The target is a ParB/Sulfiredoxin domain-containing protein from an Anaerolineaceae bacterium, possibly a single domain of it.

Target sequence: MQPQLVLTIMDNFATEAFNQAVRKGTWRAIVSWFTRQCNCLLPLDRDKLRRIMRGQRYLGLQTVPLDQIVGSEGRHQEFDRAFFPRQTHTMERWLSLAKAHYQSVTLPPINLIKVDNNYFVTDGNHRISVARALEQQFIEAEVVEVLTAVPFPSPC

Starting nanobody, numbered sequentially along the chain: QVQLVETGGGLVQPGGSLRLSCAASGFTFSDAEMGWARQVPGKGLEWVSYIYSDGETNYQDSVKGRFTISRDNAKSTVYLQMNSLKPEDTAVYYCATPKPGSIVFFFGSSWGQGTQVTVSS

All structures and outcomes described here are computed by a structural model and, however plausible, have not been checked by experiment.

## Variant 1: Y59E

Binder Y59, in CDR2, only grazes target R54. With glutamate in its place, computed binding is essentially unchanged, and the starting design remains the running best. E59 stays just as marginal and forms no salt bridge with the arginine, so its charge apparently goes unused. Elsewhere, binder Y52 gains a hydrogen bond to the backbone of target R50, while binder D61 loses its backbone hydrogen bond to target R54.

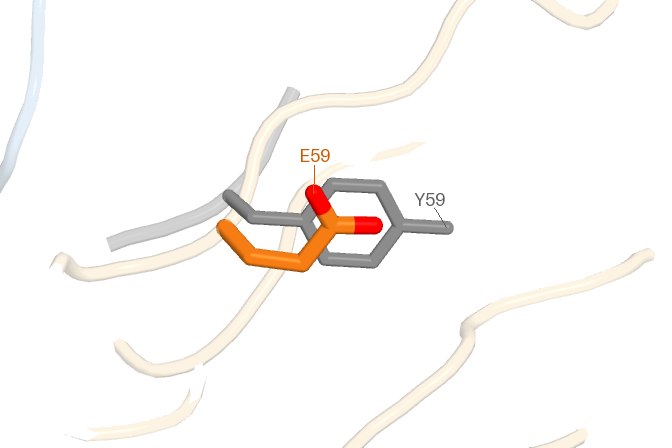
Y59E, with no target residue near enough to be drawn; close-ups show the old side chain in gray, the new one in orange and any target residues in blue. These views use one predicted model apiece and draw its polar contacts as dashes; the text goes by what most predictions agree on, which may be fewer bonds.

## Variant 2: I103F

In CDR3, binder I103 packs against target L44, R46, L49 and I113. Phenylalanine here is predicted to diminish binding, and the mutation is dropped. The model cannot place F103 reliably. This largely hydrophobic patch may suit a compact, branched side chain better than a rigid ring.

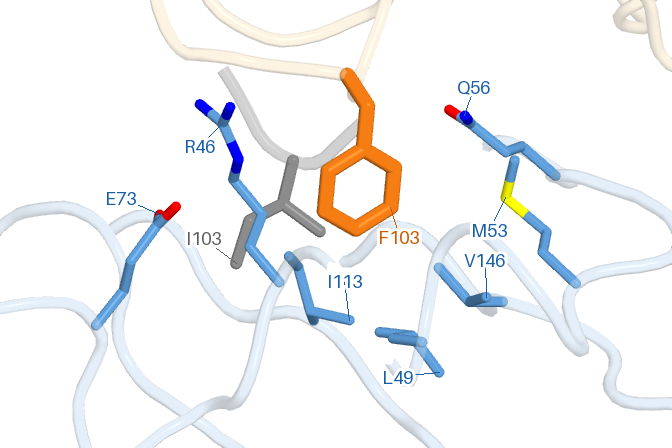
I103F, shown with target R46, L49, M53, Q56, E73, I113 and V146.

## Variant 3: F107G

Binder F107, also in CDR3, lies against the target strand residues N111, L112, E142 and V144. When it becomes glycine, predicted affinity decreases, so F107 stays. The position of G107 is uncertain. Removing the ring probably costs buried surface and leaves the loop more flexible.

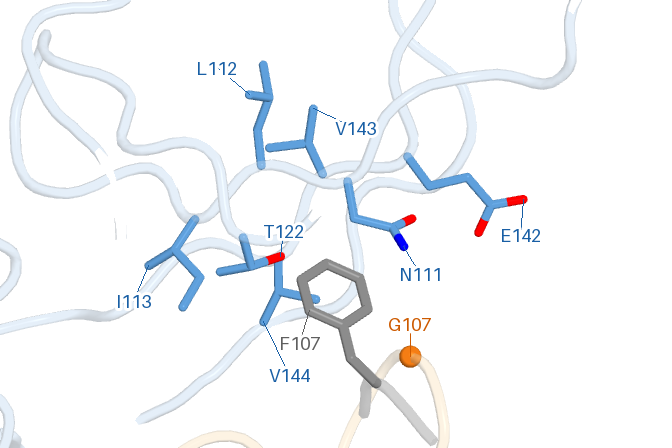
F107G, shown with target N111, L112, I113, T122 and E142 to V144.

## Variant 4: N58R

Binder N58, in CDR2, hydrogen-bonds to the backbone of target R50 and M53. Arginine leaves predicted affinity about level and is not adopted. R58 only brushes target R50, and two backbone hydrogen bonds disappear elsewhere, from binder D61 to target R54 and from binder G101 to target R46. These losses do not explain the neutral result, which suggests that the asparagine's bonds are dispensable.

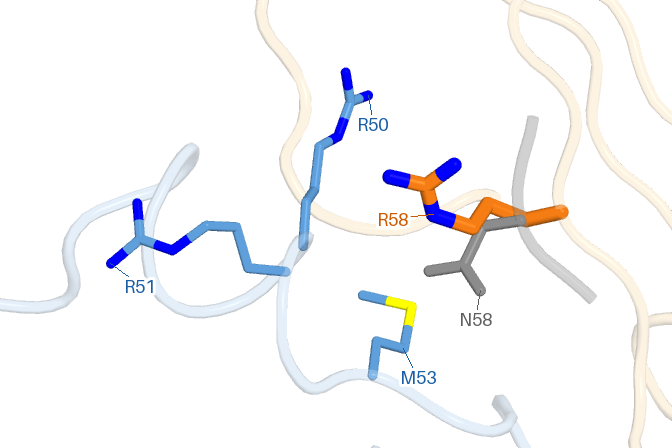
N58R, shown with target R50, R51 and M53.

## Variant 5: G101T

The backbone of binder G101, in CDR3, forms a hydrogen bond with target R46. Introducing threonine makes little difference to computed binding, and the running best stands. T101 makes only glancing contact with target R46 and E73. Binder E46 gains packing against target R57, but binder W47 loses packing with target R54, binder I103 loses target L49, and binder N58 loses its bond to the target R50 backbone. A small side chain seems to be tolerated without adding anything.

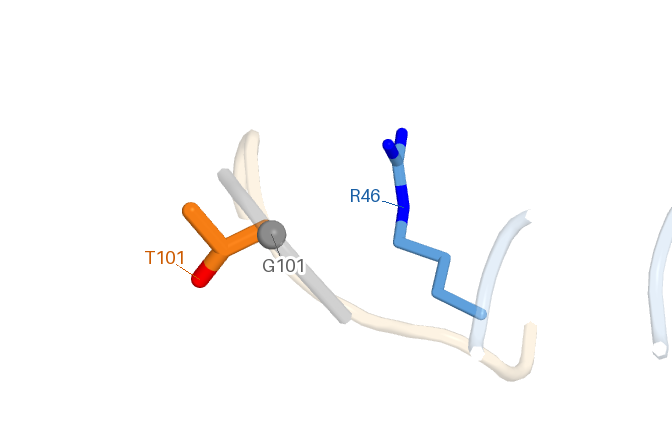
G101T, shown with target R46.

## Variant 6: Y59F

This mutation removes the hydroxyl from binder Y59, which has only fleeting contact with target R54. Computed binding goes up, and the variant becomes the running best. F59 remains peripheral. In the framework, binder L45 now packs against target Y58, while binder W47 loses its packing with target R54. The benefit may come indirectly from a small shift in how the framework sits, since the contacts of residue 59 do not account for it.

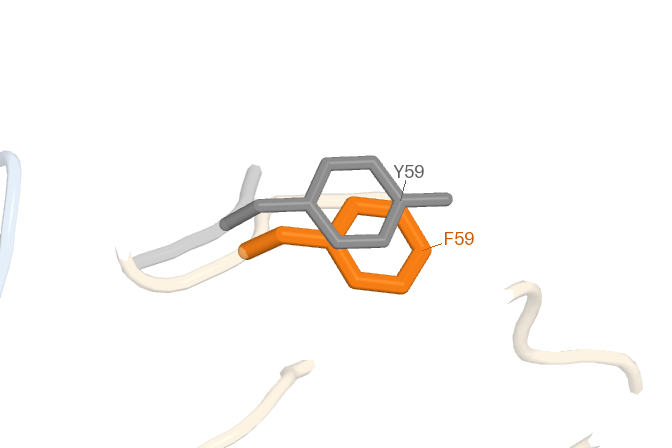
Y59F, with no target residue near enough to be drawn.

## Variant 7: Y52F

In the running best, binder Y52 of CDR2 both packs against target R50 and hydrogen-bonds to it. The change to phenylalanine is predicted to destabilize the complex and is discarded. F52 keeps the packing but not the hydrogen bond. Target R50 trades its salt bridge with binder E33 for bridges with binder D54 and E56. Binder W47 regains target R54, but binder L45 loses both its packing and its backbone bond with target Y58. This wider rearrangement may matter more than the missing hydroxyl itself.

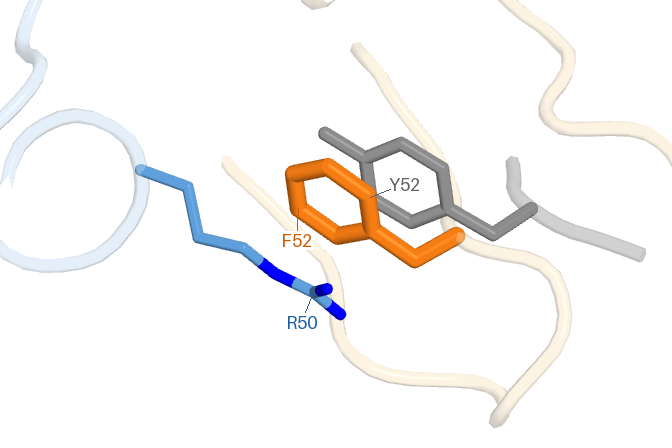
Y52F, shown with target R50.

## Variant 8: F107S

Serine replaces binder F107, whose ring now covers target N111, L112, E142, V143 and V144. Predicted affinity decreases sharply, and the phenylalanine is retained. The model finds no dependable placement for S107. As with glycine, the likely problem is that so small a residue cannot cover this stretch of strand surface.

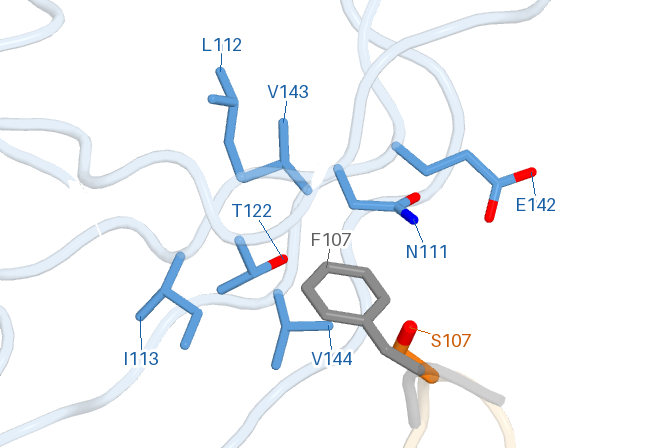
F107S, shown with target N111, L112, I113, T122 and E142 to V144.

## Variant 9: G101W

Binder G101, which in the running best only skims target R46 and E73, is mutated to tryptophan. Computed binding goes down steeply, so glycine stays. W101 cannot be positioned with confidence. Given that threonine is tolerated, this part of the loop probably has room for a small side chain but not for an indole.

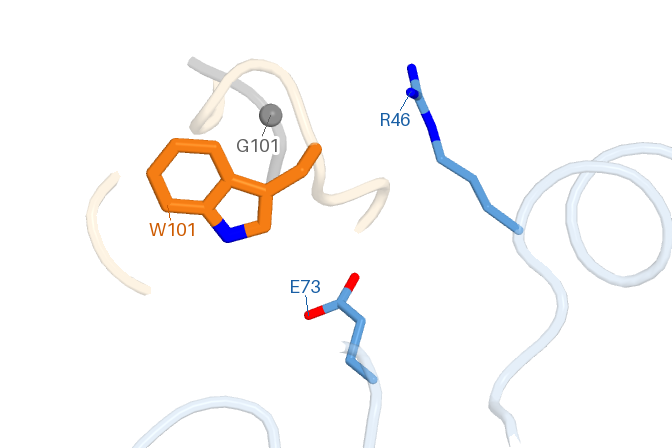
G101W, shown with target R46 and E73.

## Variant 10: F106Y

Binder F106, in CDR3, rests on target Q56, Y58 and V144. Adding a hydroxyl to its ring is predicted to diminish binding, and the variant is set aside. Y106 keeps target Y58 and V144 but loses Q56 and gains no hydrogen bond. Binder L45 also loses packing with target Y58, and binder I103 with target L44, though binder W47 regains target R54. Target R50 again switches from binder E33 to binder D54 and E56. An unpaired hydroxyl may displace the ring and disturb the packing around it.

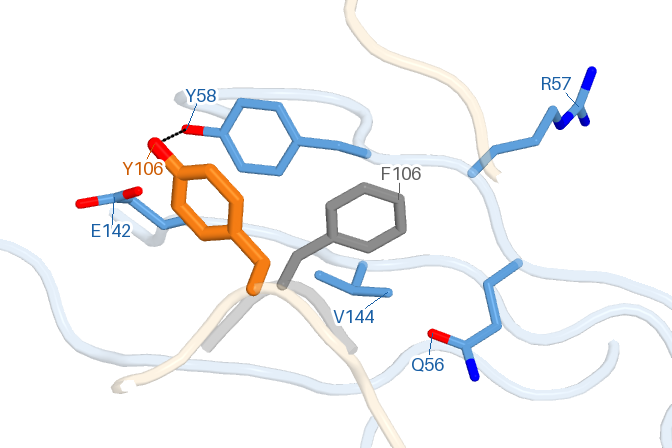
F106Y, shown with target Q56, R57, Y58, E142 and V144.

## Variant 11: N58L

Leucine replaces binder N58, which here hydrogen-bonds to the backbone of target R50. The mutation is predicted to destabilize the complex substantially and is not kept. L58 makes only slight contact with target R50 and M53. Binder Y50 gains packing and a hydrogen bond with target R50, whereas binder L45 loses packing with target Y58 and binder D61 loses its backbone bond to target R54. Arginine also gives up the asparagine's hydrogen bonding, with no predicted penalty, so the trouble may be a nonpolar group beside exposed target backbone.

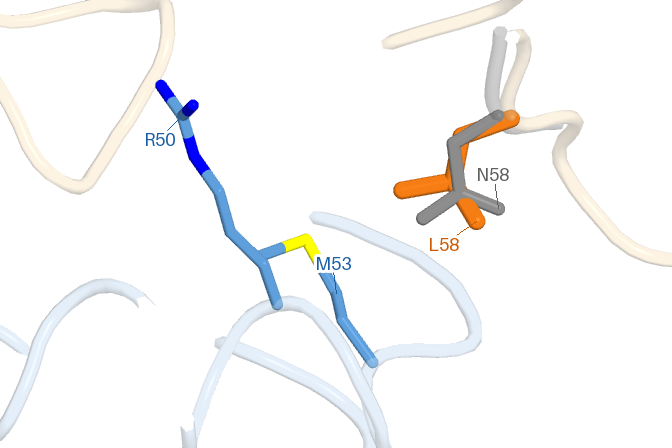
N58L, shown with target R50 and M53.

## Variant 12: S102F

Binder S102, in CDR3, sits at the fringe of target R46. With phenylalanine at this position, computed binding goes down, and the running best is unchanged. F102 finds no consistent partner on the target. The ring may be left exposed or may alter the loop's shape, but the contacts offer no clear cause.

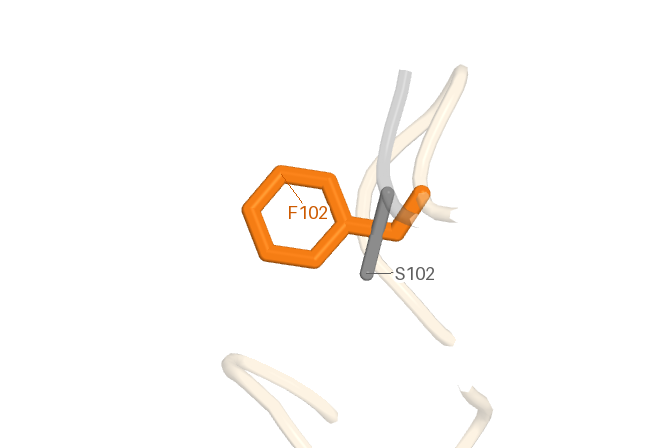
S102F, with no target residue near enough to be drawn.

## Variant 13: F105Y

Binder F105, in CDR3, engages the target through a hydrogen bond from its backbone to Q56. Tyrosine is predicted to diminish binding markedly and is rejected. The placement of Y105 is unreliable, so no contact explains the size of the effect. The position may be intolerant of a longer, more polar side chain.

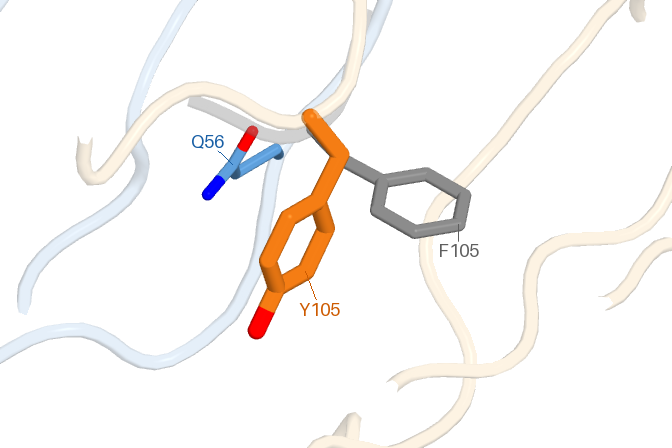
F105Y, shown with target Q56.

## Variant 14: F105I

The same binder residue, F105, with its backbone bond to target Q56, is now changed to isoleucine. Predicted affinity increases, making this the running best, with Y59F carried along. I105 keeps the same bond and adds no contact. One possible reason is that a smaller, β-branched hydrophobic residue supports the loop conformation that presents the neighboring side chains to the target.

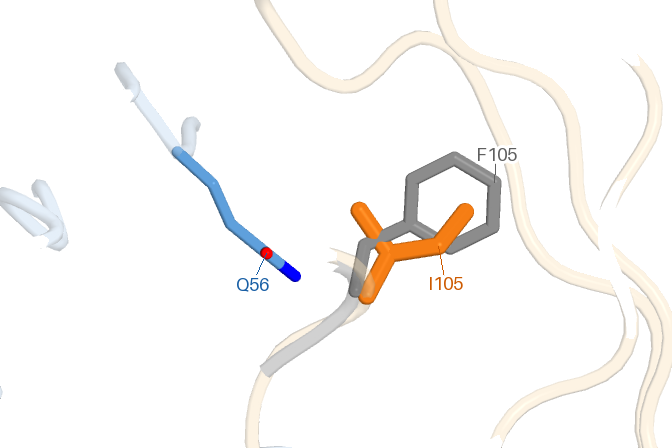
F105I, shown with target Q56.

## Variant 15: Y52I

Isoleucine replaces binder Y52, which still packs against target R50 and hydrogen-bonds to it. The mutation is predicted to boost binding and joins Y59F and F105I in the running best. I52 has little contact with the arginine, but binder Y50 now packs against it, and binder I103 gains a backbone hydrogen bond with it. Removing the ring may let target R50 settle among these other partners. That would also fit the result with phenylalanine, which loses the hydroxyl without freeing the space.

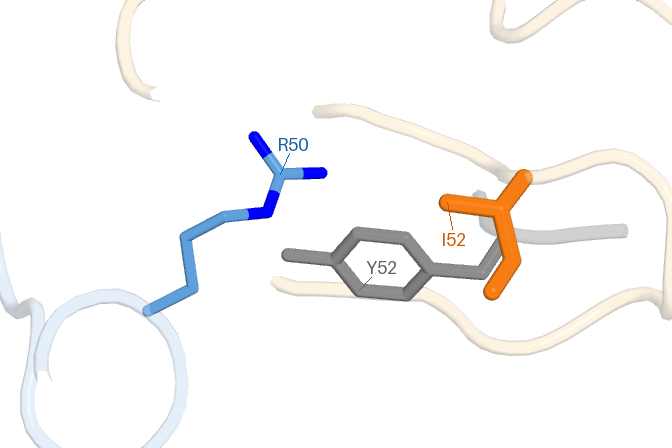
Y52I, shown with target R50.

## Variant 16: F107E

Glutamate is placed at binder F107, which packs against target N111, L112, E142 and V144. Computed binding goes down by a wide margin, and the variant is abandoned. E107 leaves that surface to form a salt bridge with target R46, close to the like charge of target E73. Binder K99 likewise ends up near the positive charge of target R46. Although binder I103 gains packing with target R50 and M53, binder E33 loses its salt bridges to target R46 and R50, and binder Y50 loses its packing with target R50. One new ion pair apparently cannot make up for the lost aromatic packing and the disrupted charge network.

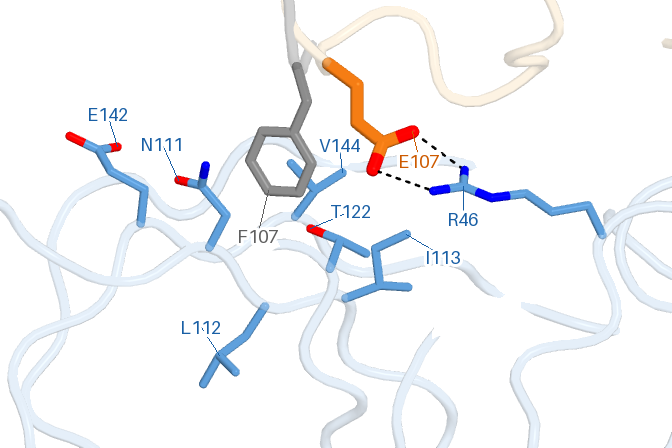
F107E, shown with target R46, N111, L112, I113, T122, E142 and V144.

## Variant 17: Y50G

Binder Y50, in CDR2, packs against target R50 in the running best. Reducing it to glycine is predicted to destabilize the complex greatly, so the tyrosine stays. G50 makes no lasting target contact, and two backbone hydrogen bonds are lost, from binder S102 to target R46 and from binder I103 to target R50. The ring probably helps hold target R50 in place and supports the adjacent CDR3 contacts.

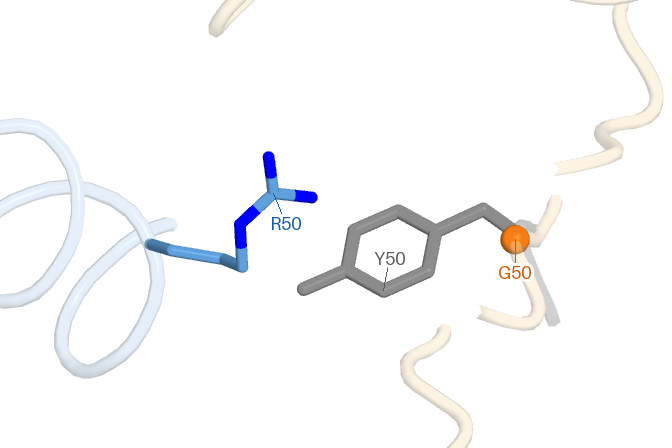
Y50G, shown with target R50.

## Final design and target preferences

The best design overall is variant 15, which carries Y52I, Y59F and F105I. Its predicted affinity is far higher than that of the starting nanobody, and its interface is modelled with confidence.

Final sequence: QVQLVETGGGLVQPGGSLRLSCAASGFTFSDAEMGWARQVPGKGLEWVSYIISDGETNFQDSVKGRFTISRDNAKSTVYLQMNSLKPEDTAVYYCATPKPGSIVIFFGSSWGQGTQVTVSS

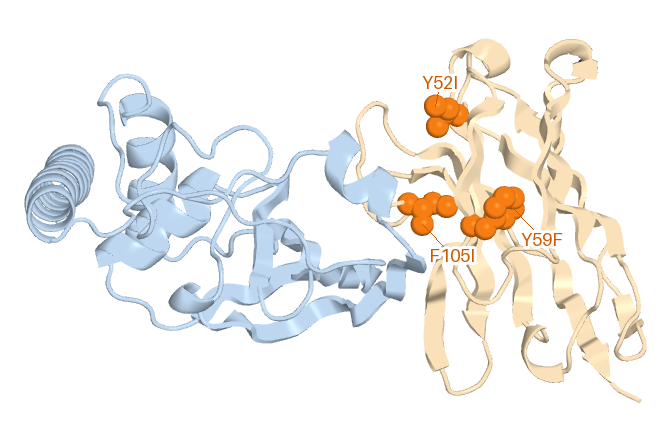
The final complex, with the target in pale blue, the binder in pale orange and the side chains that differ from the start as orange spheres.

The predictions favor a hydrophobic CDR3 laid across the target's strands and neighboring helix. Binder position 103 suits a branched aliphatic residue against target L44, R46, L49, E73 and I113, while binder V104, which is not varied here, covers target Q56, I113 and V144. Phenylalanine is preferred at binder 106, against target Q56, Y58 and V144, and at binder 107, against target N111, L112, E142 and V144. Binder 105 bonds to target Q56 through its backbone and does best with isoleucine.

Around target R46 and R50, the favored arrangement has binder E33 bridging both arginines, binder Y50 packing against R50, and the backbone of binder residues 101 to 103 supplying hydrogen bonds. Isoleucine is preferred over a ring at binder 52, as are a polar residue at 58 and phenylalanine at the peripheral position 59. The framework residues L45, W47 and D61, also not varied, form backbone hydrogen bonds with target Y58, Q56 and R54, respectively, and D61 adds a salt bridge to R54.

In the binder, the predictions argue against aromatic bulk at 101 to 103, tyrosine at 105 or 106, small or acidic residues at 107, leucine at 58 and removal of the ring at 50. None of the three retained mutations adds a target contact of its own, so the predicted gains seem to come from residues that help their neighbors fit.